# Designing a minibinder against a Pseudonocardia TNase-like protein

The surface this minibinder covers has two parts: a helix rich in alanine and valine near the start of the target chain, and a neighboring patch of beta strands. The target is a TNase-like domain-containing protein from Pseudonocardia.

Target sequence: MMASPRRRWQWSTAAAVVAALGVGASAALAGPSGSPEAAGPARAGDLVAARTVTVTSVTDGDTFDTADGQTVRVLGIDSCESSTPRGPEATAEARRLLADQVVTLVEEPGVDTDRFGRQLRYVQLPGGADYGLTVVGAPHTGVYQGNNDAGPAYLDQLRAADDGRNCG

Starting binder, 83 residues: DKYYLPNGIIVTLDFDEKTNTLYIEISQKISRSEFSKAVERFLRNNGKLRDYFESQGYKVKDVEQALYYEDGYAVRTIKVEFQ

Modelled complex:
Amino acid sequence: MMASPRRRWQWSTAAAVVAALGVGASAALAGPSGSPEAAGPARAGDLVAARTVTVTSVTDGDTFDTADGQTVRVLGIDSCESSTPRGPEATAEARRLLADQVVTLVEEPGVDTDRFGRQLRYVQLPGGADYGLTVVGAPHTGVYQGNNDAGPAYLDQLRAADDGRNCG
Amino acid sequence: DKYYLPNGIIVTLDFDEKTNTLYIEISQKISRSEFSKAVERFLRNNGKLRDYFESQGYKVKDVEQALYYEDGYAVRTIKVEFQ
């Protein structure tokens, strides 16, 4: 005998989920805080997709695999390649921050995969810090210099934080 | 199963026993300006759902979520896979 955990989902479960996610907190529309630029008028990104996922393998400072079988290429940044002197530093930092962690992948509107099938995403660490902005100030990582698909405001933040990539 | 909560929030819960996965949809009719705030809350509250289920004794293998705006509704879709 034993009471197995009930998997029967109830109104109380629905309410608890809503509360945990902050959905409907201050549902009154009559006085939200003055919205910052990120929350401005409707943009092409009205259908913003974001998802949480476990990182299962870190390839290098800007590329990792996830539990759902995808490879993610971090938007906006470019880490030193593993064949360069500072590549291992970029990879080690990425592993420290990402390996086996649950992260949030955030889309840039209109941007999905590159020509290699990698998902181009912003990456939010546990606790809310942005991975790209966290690492871009290190010498092993900088703003991607090619056709950078990150949004312009995010690029400004990256450029402000970037101290210059120098792979050695 | 569909649950109607205060402030026009509708939650759909559907559990797939074969994959041990709970599918959750949350919808609420809100303005586009309020949706921008919902996006900010979504990003700040990352991880909260895993924390909730683990506090209830579940072993969470994976959580996938998306938030989008469609026809005047903020819609959050969630997939929770348990061990």
């Amino acid at each position: 005998m034993m009471a197995s955990p009930r998997r029967r989902w109830q109104w109380s479960t629905a309410a608890a989920v809503v509360a945990a996610l902050g959905v409907g907190a201050s549902a009154a529309l009559a006085g939200p805080s003055g919205s910052p630029e990120a929350a401005g008028p409707a943009r092409a990104g009205d259908l913003v997709a974001a998802r949480t996922v476990t990182v299962t393998s870190v390839t290098d400072g800007d590329t990792f695999d996830t539990a759902d079988g995808q490879t993610v290429r971090v938007l906006g940044i470019d880490s030193c390649e593993s064949s360069t002197p500072r590549g291992p530093e970029a990879t080690a930092e990425a592993r420290r921050l990402l390996a086996d962690q649950v992260v949030t992948l955030v889309e840039e509107p209109g941007v999905d995969t590159d020509r290699f099938g990698r998902q181009l995403r912003y990456v939010q660490l546990p606790g809310g810090a942005d991975y790209g902005l966290t690492v871009v100030g290190a010498p092993h990582t900088g703003v991607y210099q090619g056709n950078n698909d990150a949004g312009p405001a995010y690029l400004d933040q990256l450029r402000a934080a970037d101290d210059g990539r120098n792979c050695g | 199963d569909k649950y109607y909560l205060p402030n026009g929030i509708i939650v759909t819960l559907d559990f797939d026993e074969k994959t041990n996965t709970l599918y959750i949809e949350i919808s609420q009719k809100i303005s586009r300006s309020e949706f921008s705030k919902a996006v900010e809350r979504f990003l700040r509250n990352n991880g909260k759902l895993r924390d909730y289920f683990e506090s209830q004794g579940y072993k969470v293998k994976d959580v996938e979520q998306a938030l989008y705006y469609e026809d005047g509704y903020a819609v959050r879709t969630i997939k929770v896979e348990f061990q």

All structures and binding outcomes here are predictions from modeling, not measurements.

The binder's first three strands lie along the target helix, its own helix reaches both parts of the surface, and its fourth strand sits beside the target's strands. Every replacement is in the binder, and each variant is built from and compared with the incumbent, the best design so far.

1. K to S at position 37, L to V at position 49 and Y to Q at position 69 make computed binding go down. Of these, only L49, in the binder's helix, has firm contacts beforehand, with target V17 and L21. The shorter valine may fail to reach them, but the variant has no reliable pose to confirm this.

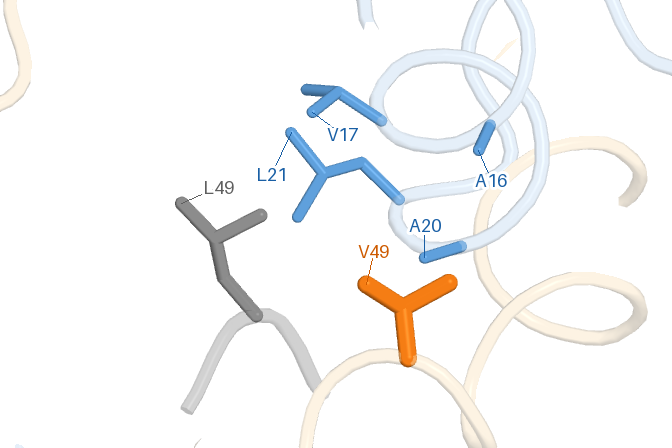
L to V at position 49, overlaid on the incumbent's pose, with the old side chain gray, the new one orange and target A16, V17, A20 and L21 blue. Throughout, dashed lines are the polar contacts of just the one model drawn; some don't hold up in repeat predictions, and the text doesn't count them.

2. A to I at position 66 with R to F at position 76 is predicted to be neutral, so the starting design stays. In the incumbent, A66 on the fourth strand has no lasting partner, and R76 on the fifth rests against target L21. The variant's placement is uncertain, leaving it unclear what either hydrophobic newcomer touches.

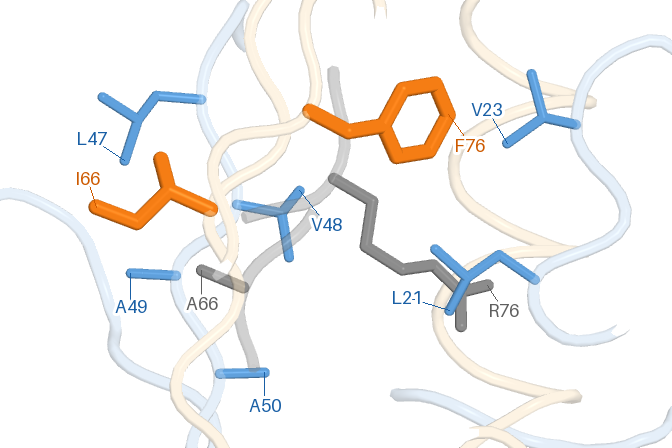
A to I at position 66 and R to F at position 76, with target L21, V23 and L47 to A50.

3. With L to R at position 5 and Q to P at position 65, the variant scores below the incumbent. Binder L5 sits among target W11, A14, A15 and V18, a greasy setting for a charge. Proline may also disturb the fourth strand, since it lacks a backbone NH. No dependable pose emerges to test either explanation.

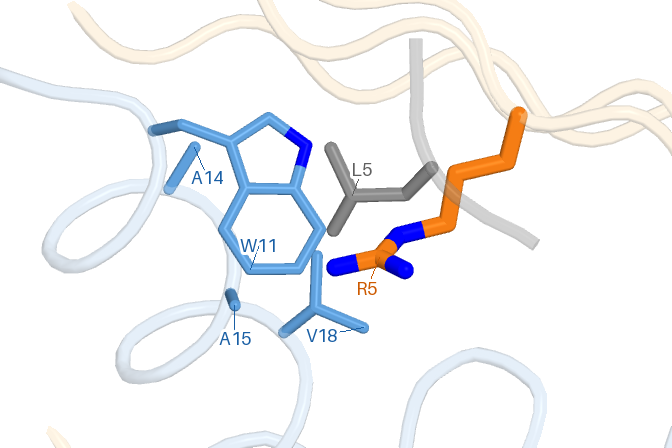
L to R at position 5, overlaid on the incumbent's pose beside target W11, A14, A15 and V18.

4. Y to D at position 3 and L to A at position 13 are together predicted to be deleterious. Binder Y3 hydrogen-bonds to the backbone of target W9 and leans on target Q10, W11 and A14, while binder L13 covers target W9, T13 and A14. Shrinking both plausibly buries less of this helix, though the new geometry is unresolved.

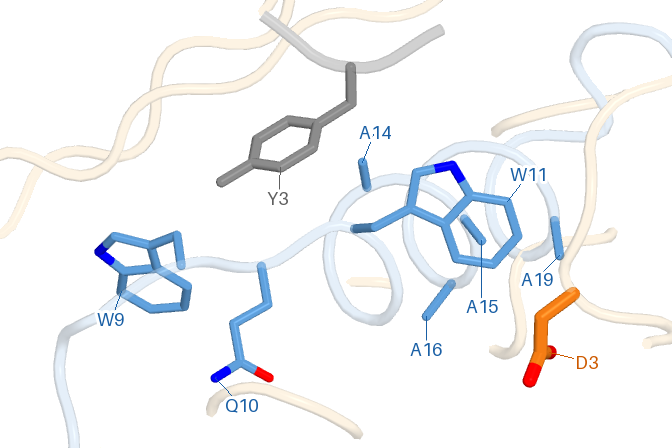
Y to D at position 3, overlaid on the incumbent's pose near target W9, Q10, W11 and A14.

5. L to Q at position 43 plus Y to K at position 69 leaves the design less likely to bind, by the model. From the binder's helix, L43 presses against target V106 and makes a backbone hydrogen bond to target Q124, whereas binder Y69 only grazes target D46. Polar glutamine probably suits that valine less well, but the model cannot place this variant securely.

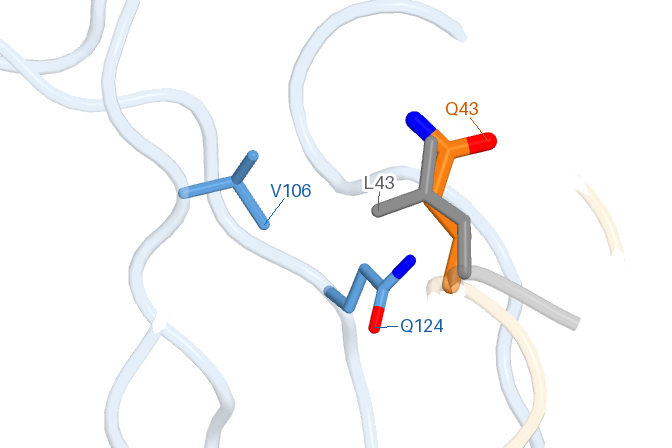
L to Q at position 43, with target V106 and Q124.

6. After I to L at position 9 and I to R at position 24, computed binding goes down. Binder I9 meets target V18, V23 and G24, and binder I24 meets target V17. The first replacement changes only shape, while the second brings a charge to a nonpolar contact. Arginine is thus the likelier cause, although there is no trustworthy pose to check.

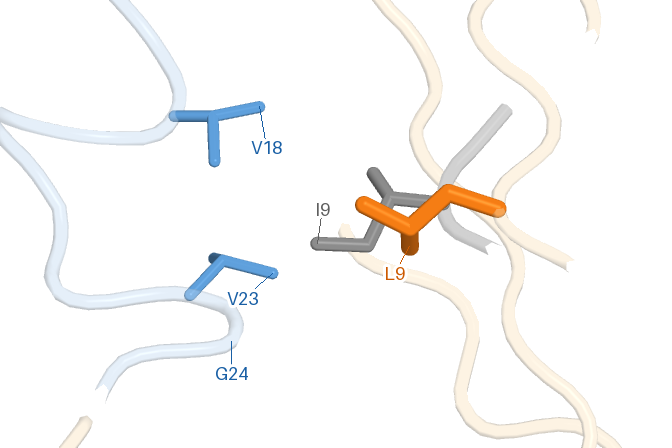
I to L at position 9, overlaid on the incumbent's pose by target V18, V23 and G24.

7. The variant with Y to L at position 3, L to N at position 43 and R to M at position 76 scores below the incumbent. Its contacts cannot be assigned with confidence. As in variant 5, a polar side chain replaces the leucine facing target V106, hinting at a hydrophobic preference, but the other two positions also touch the target and could contribute.

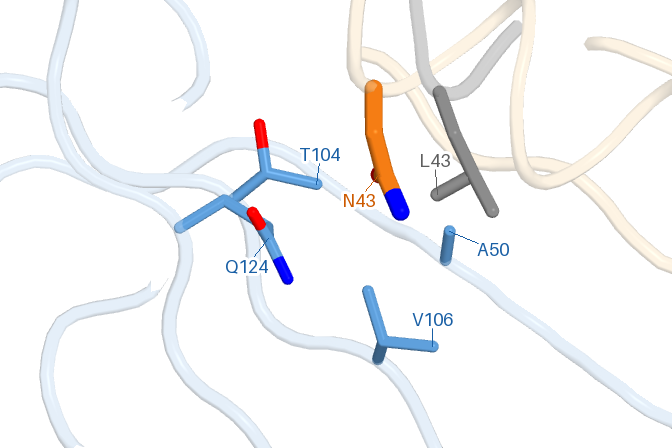
L to N at position 43, with target A50, T104, V106 and Q124.

8. E to D at position 17 with I to R at position 26 is predicted to be deleterious. Binder E17, in a loop, merely brushes target R7, while I26, on the third strand, lies against target V18. The variant finds no clear pose, but burying arginine beside a valine would be expected to cost binding.

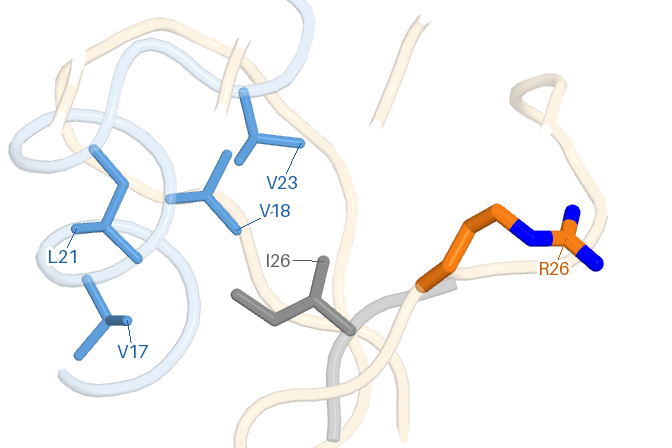
I to R at position 26, overlaid on the incumbent's pose among target V17, V18, L21 and V23.

9. With L to F at position 5, N to I at position 46 and R to W at position 50, computed binding goes up. Binder F5 offers a larger surface to the same target residues, W11, A14, A15 and V18. In the binder's helix, I46 keeps target T104 and adds target A50, and W50 covers target T52, V53 and V102, where arginine only skimmed the last. Other contacts come and go, but greater nonpolar burial plausibly explains the gain. All three replacements carry forward in the new incumbent.

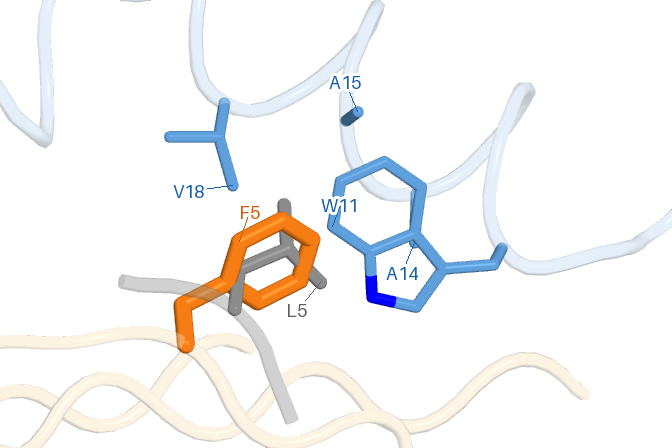
L to F at position 5, with target W11, A14, A15 and V18.

10. R to Y at position 41 and Y to L at position 58 make the design far less likely to bind, by the model. Binder R41 lightly touches target L21, G22, A25 and S26, and the binder's loop residue Y58 rests on target W9. Losing that aromatic pairing may matter, but without a settled pose the size of the drop is unexplained.

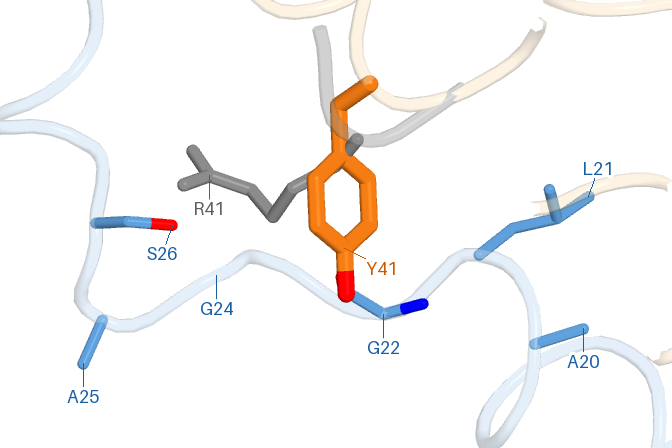
R to Y at position 41, with target L21, G22, A25 and S26.

11. Y to E at position 3 with V to M at position 63 scores far above the incumbent and takes its place. Binder E3 still touches target W11 and A14 but gives up tyrosine's contacts with target W9 and Q10. On the fourth strand, M63 retains the backbone hydrogen bond to target T52 and now also lies against that residue. Binder Q65 gains contact with target A50, though binder Y69 loses its backbone bond to target D46. Closer strand packing may help, but neither replacement is tested alone.

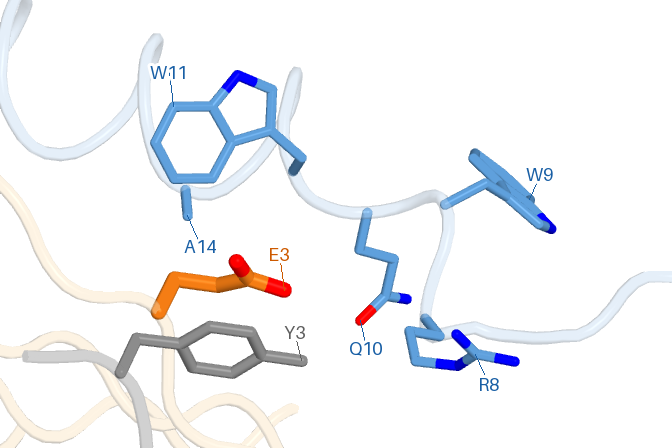
Y to E at position 3, with target R8 to W11 and A14.

12. A to I at position 66 and T to R at position 77 are jointly predicted to be beneficial, and both enter the incumbent. Binder I66 settles against target L47, which alanine hardly reached, while position 77 has no stable partner before or after. Binder L67 gains target V48 and binder Y69 regains its backbone bond to target D46, suggesting a better-seated strand. The same isoleucine appears in neutral variant 2, so its value may depend on context.

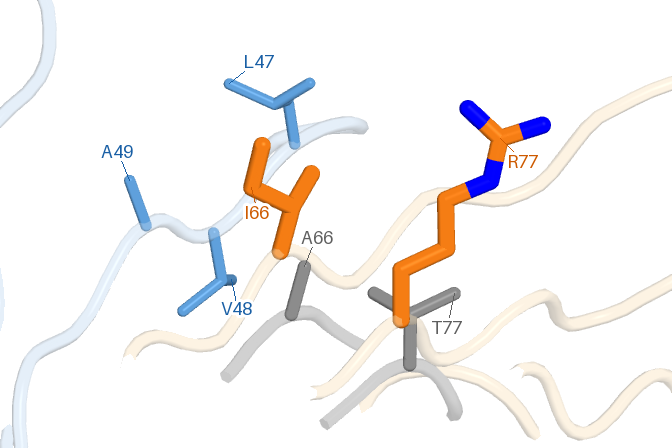
A to I at position 66 and T to R at position 77, with target L47, V48 and A49.

13. With F to V at position 35, L to V at position 49 and F to Y at position 53, computed binding goes down sharply. Along the binder's helix, V35 loses target D46 and V49 loses target V17, and the pose moves. Binder Y53 adds a hydrogen bond to target T13, apparently too little to offset the shortened side chains.

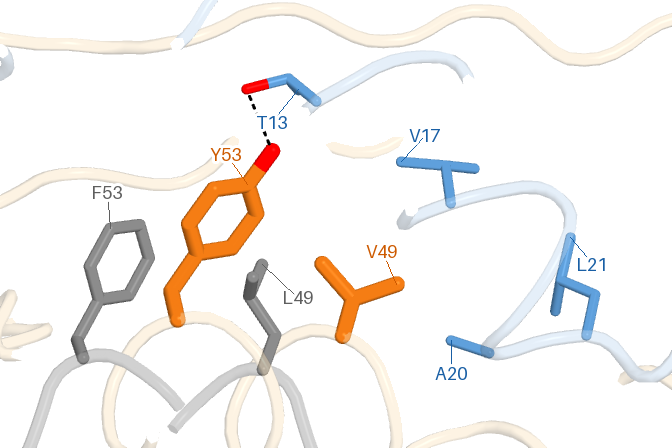
F to Y at position 53 and L to V at position 49, with target T13, V17, A20 and L21.

14. V to D at position 11, L to H at position 49 and R to M at position 76 are together predicted to be strongly deleterious. Binder D11 lets go of target A14, H49 trades target V17 for L21, and M76 loses target V23. The binder shifts, and its F5 leaves target A14 and A15. Polar groups seem poorly matched to this nonpolar helix face.

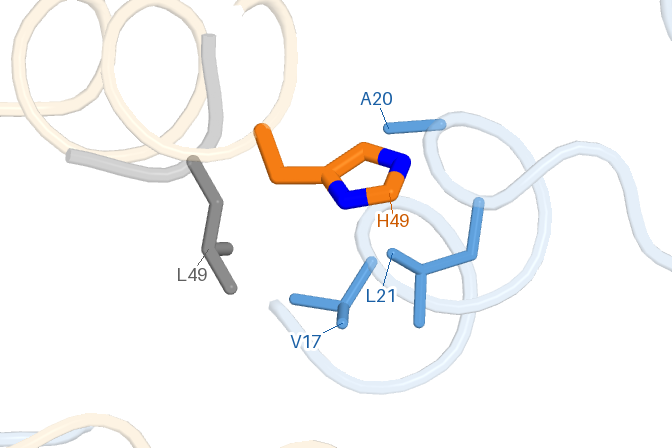
L to H at position 49, with target V17, A20 and L21.

15. L to D at position 49 with Y to F at position 69 scores far below the incumbent. Binder F69 preserves the backbone bond to target D46, but D49 loses target V17 and only grazes target L21. The binder moves, shedding contacts with target A14 and A15. A short, charged side chain in a hydrophobic spot is the more probable cause.

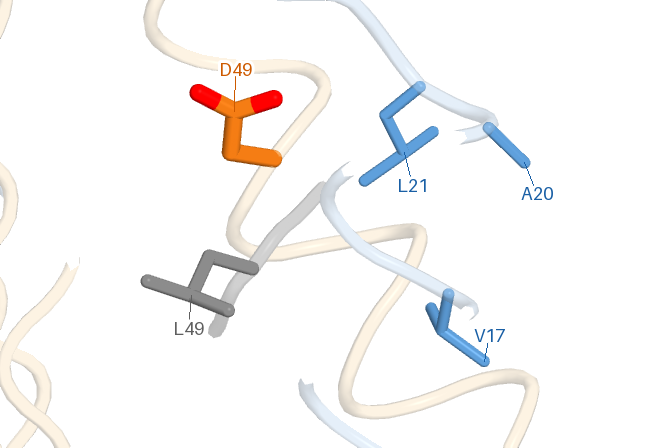
L to D at position 49, with target V17, A20 and L21.

16. Given R to Q at position 41 and W to Y at position 50, the design is much less likely to bind, by the model. Binder Q41 hydrogen-bonds to the backbone of target G22, where arginine simply rested. The smaller Y50 keeps target T52 and V102 but misses V53, and the fourth strand loses contacts with target V48 and D46. Reduced coverage may be responsible, although both variants that replace R41 fare badly.

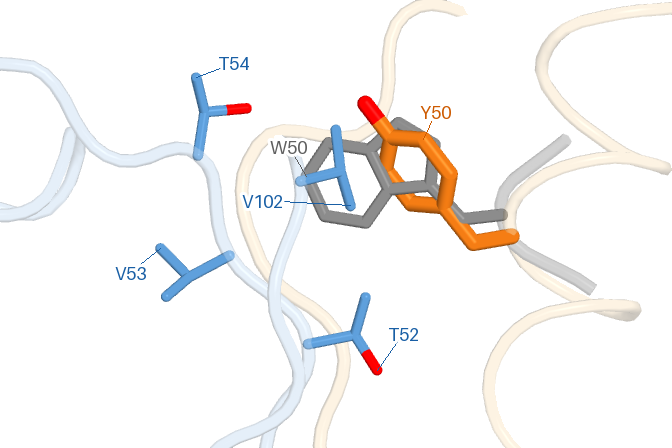
W to Y at position 50, with target T52, V53, T54 and V102.

17. E to Q at position 64 and Q to K at position 65 send computed binding steeply down. In the incumbent, E64 lies against target R51, while Q65 pairs with the backbone of target A50 and hydrogen-bonds to target R51 and T52. Lysine cannot both donate and accept as glutamine's side chain does, and both replacements make the strand more positive beside an arginine. These remain inferences, since the new pose is unreliable.

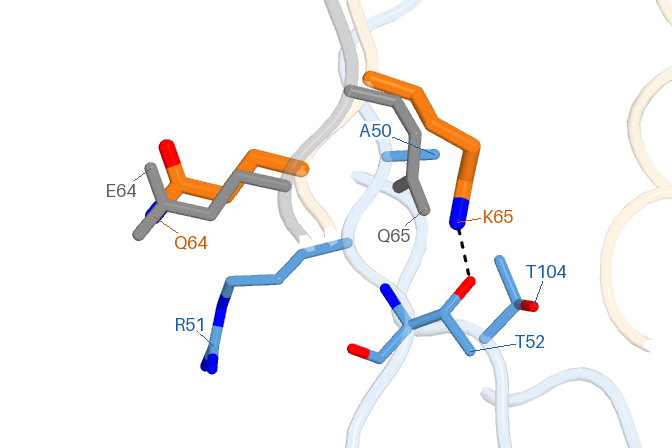
Q to K at position 65 and E to Q at position 64, with target A50, R51, T52 and T104.

18. The combination of R to K at position 32, D to E at position 62 and Y to T at position 69 scores far below the incumbent. Binder K32 loses arginine's salt bridge to target D46, though T69 keeps its backbone bond there. Binder E62 exchanges contact with target V53 for a salt bridge to target R51, but also approaches the negative target D68. The pose shifts, suggesting that side-chain geometry matters even when charge is conserved.

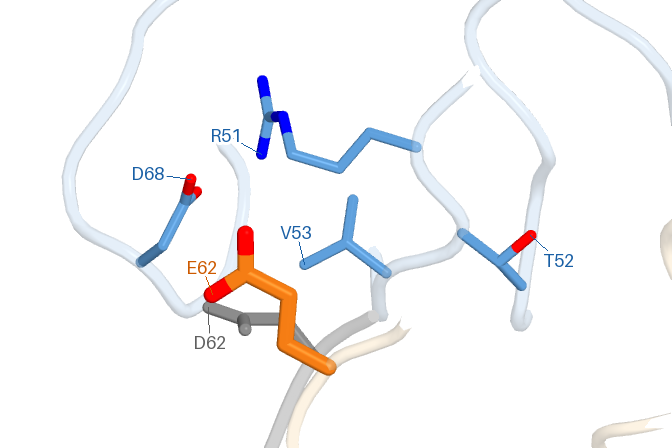
D to E at position 62, with target R51, T52, V53 and D68.

The best design overall is variant 12, which carries E3, F5, I46, W50, M63, I66 and R77. Its predicted binding is far above that of the starting design, and its interface is modeled with confidence.

Final binder: DKEYFPNGIIVTLDFDEKTNTLYIEISQKISRSEFSKAVERFLRNIGKLWDYFESQGYKVKDMEQILYYEDGYAVRRIKVEFQ

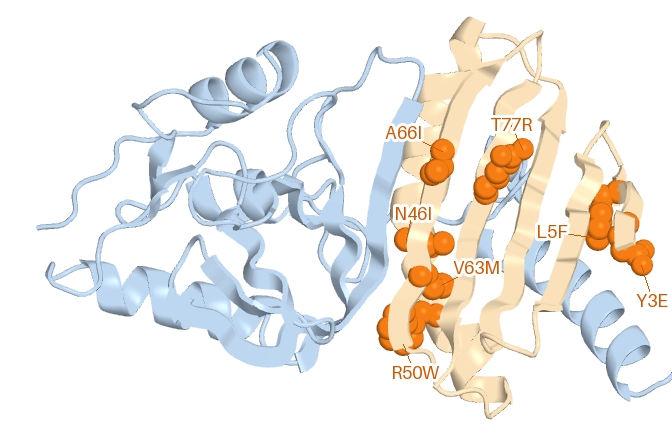
The final complex, with the target pale blue, the binder pale orange and side chains that differ from the start as orange spheres.

What does this target want from a binder? Along the target helix and the loop after it, from A14 to V23, the predictions favor nonpolar side chains: binder F5, I9, V11, I24, I26 and L49. Over the target's strands they favor bulky hydrophobic residues, with binder L43 on target V106, I46 on target T104 and W50 across target T52, V53 and V102.

They also favor a fourth strand that pairs with the target's backbone, through binder positions 63, 65, 67 and 69 opposite target T52, A50, V48 and D46. Binder M63 and I66 add packing there, Q65 adds hydrogen bonds, and R32 supplies a salt bridge to target D46.

Since the replacements come in groups, individual preferences are inferred. Still, the predictions argue against charges at binder positions 5, 11, 24 and 26, a shorter or polar residue at 49, a polar one at 43, and giving up R32, R41, W50 or Q65. A new hydrogen bond or salt bridge does not rescue computed binding in the variants that also shrink a key hydrophobic side chain or displace the binder.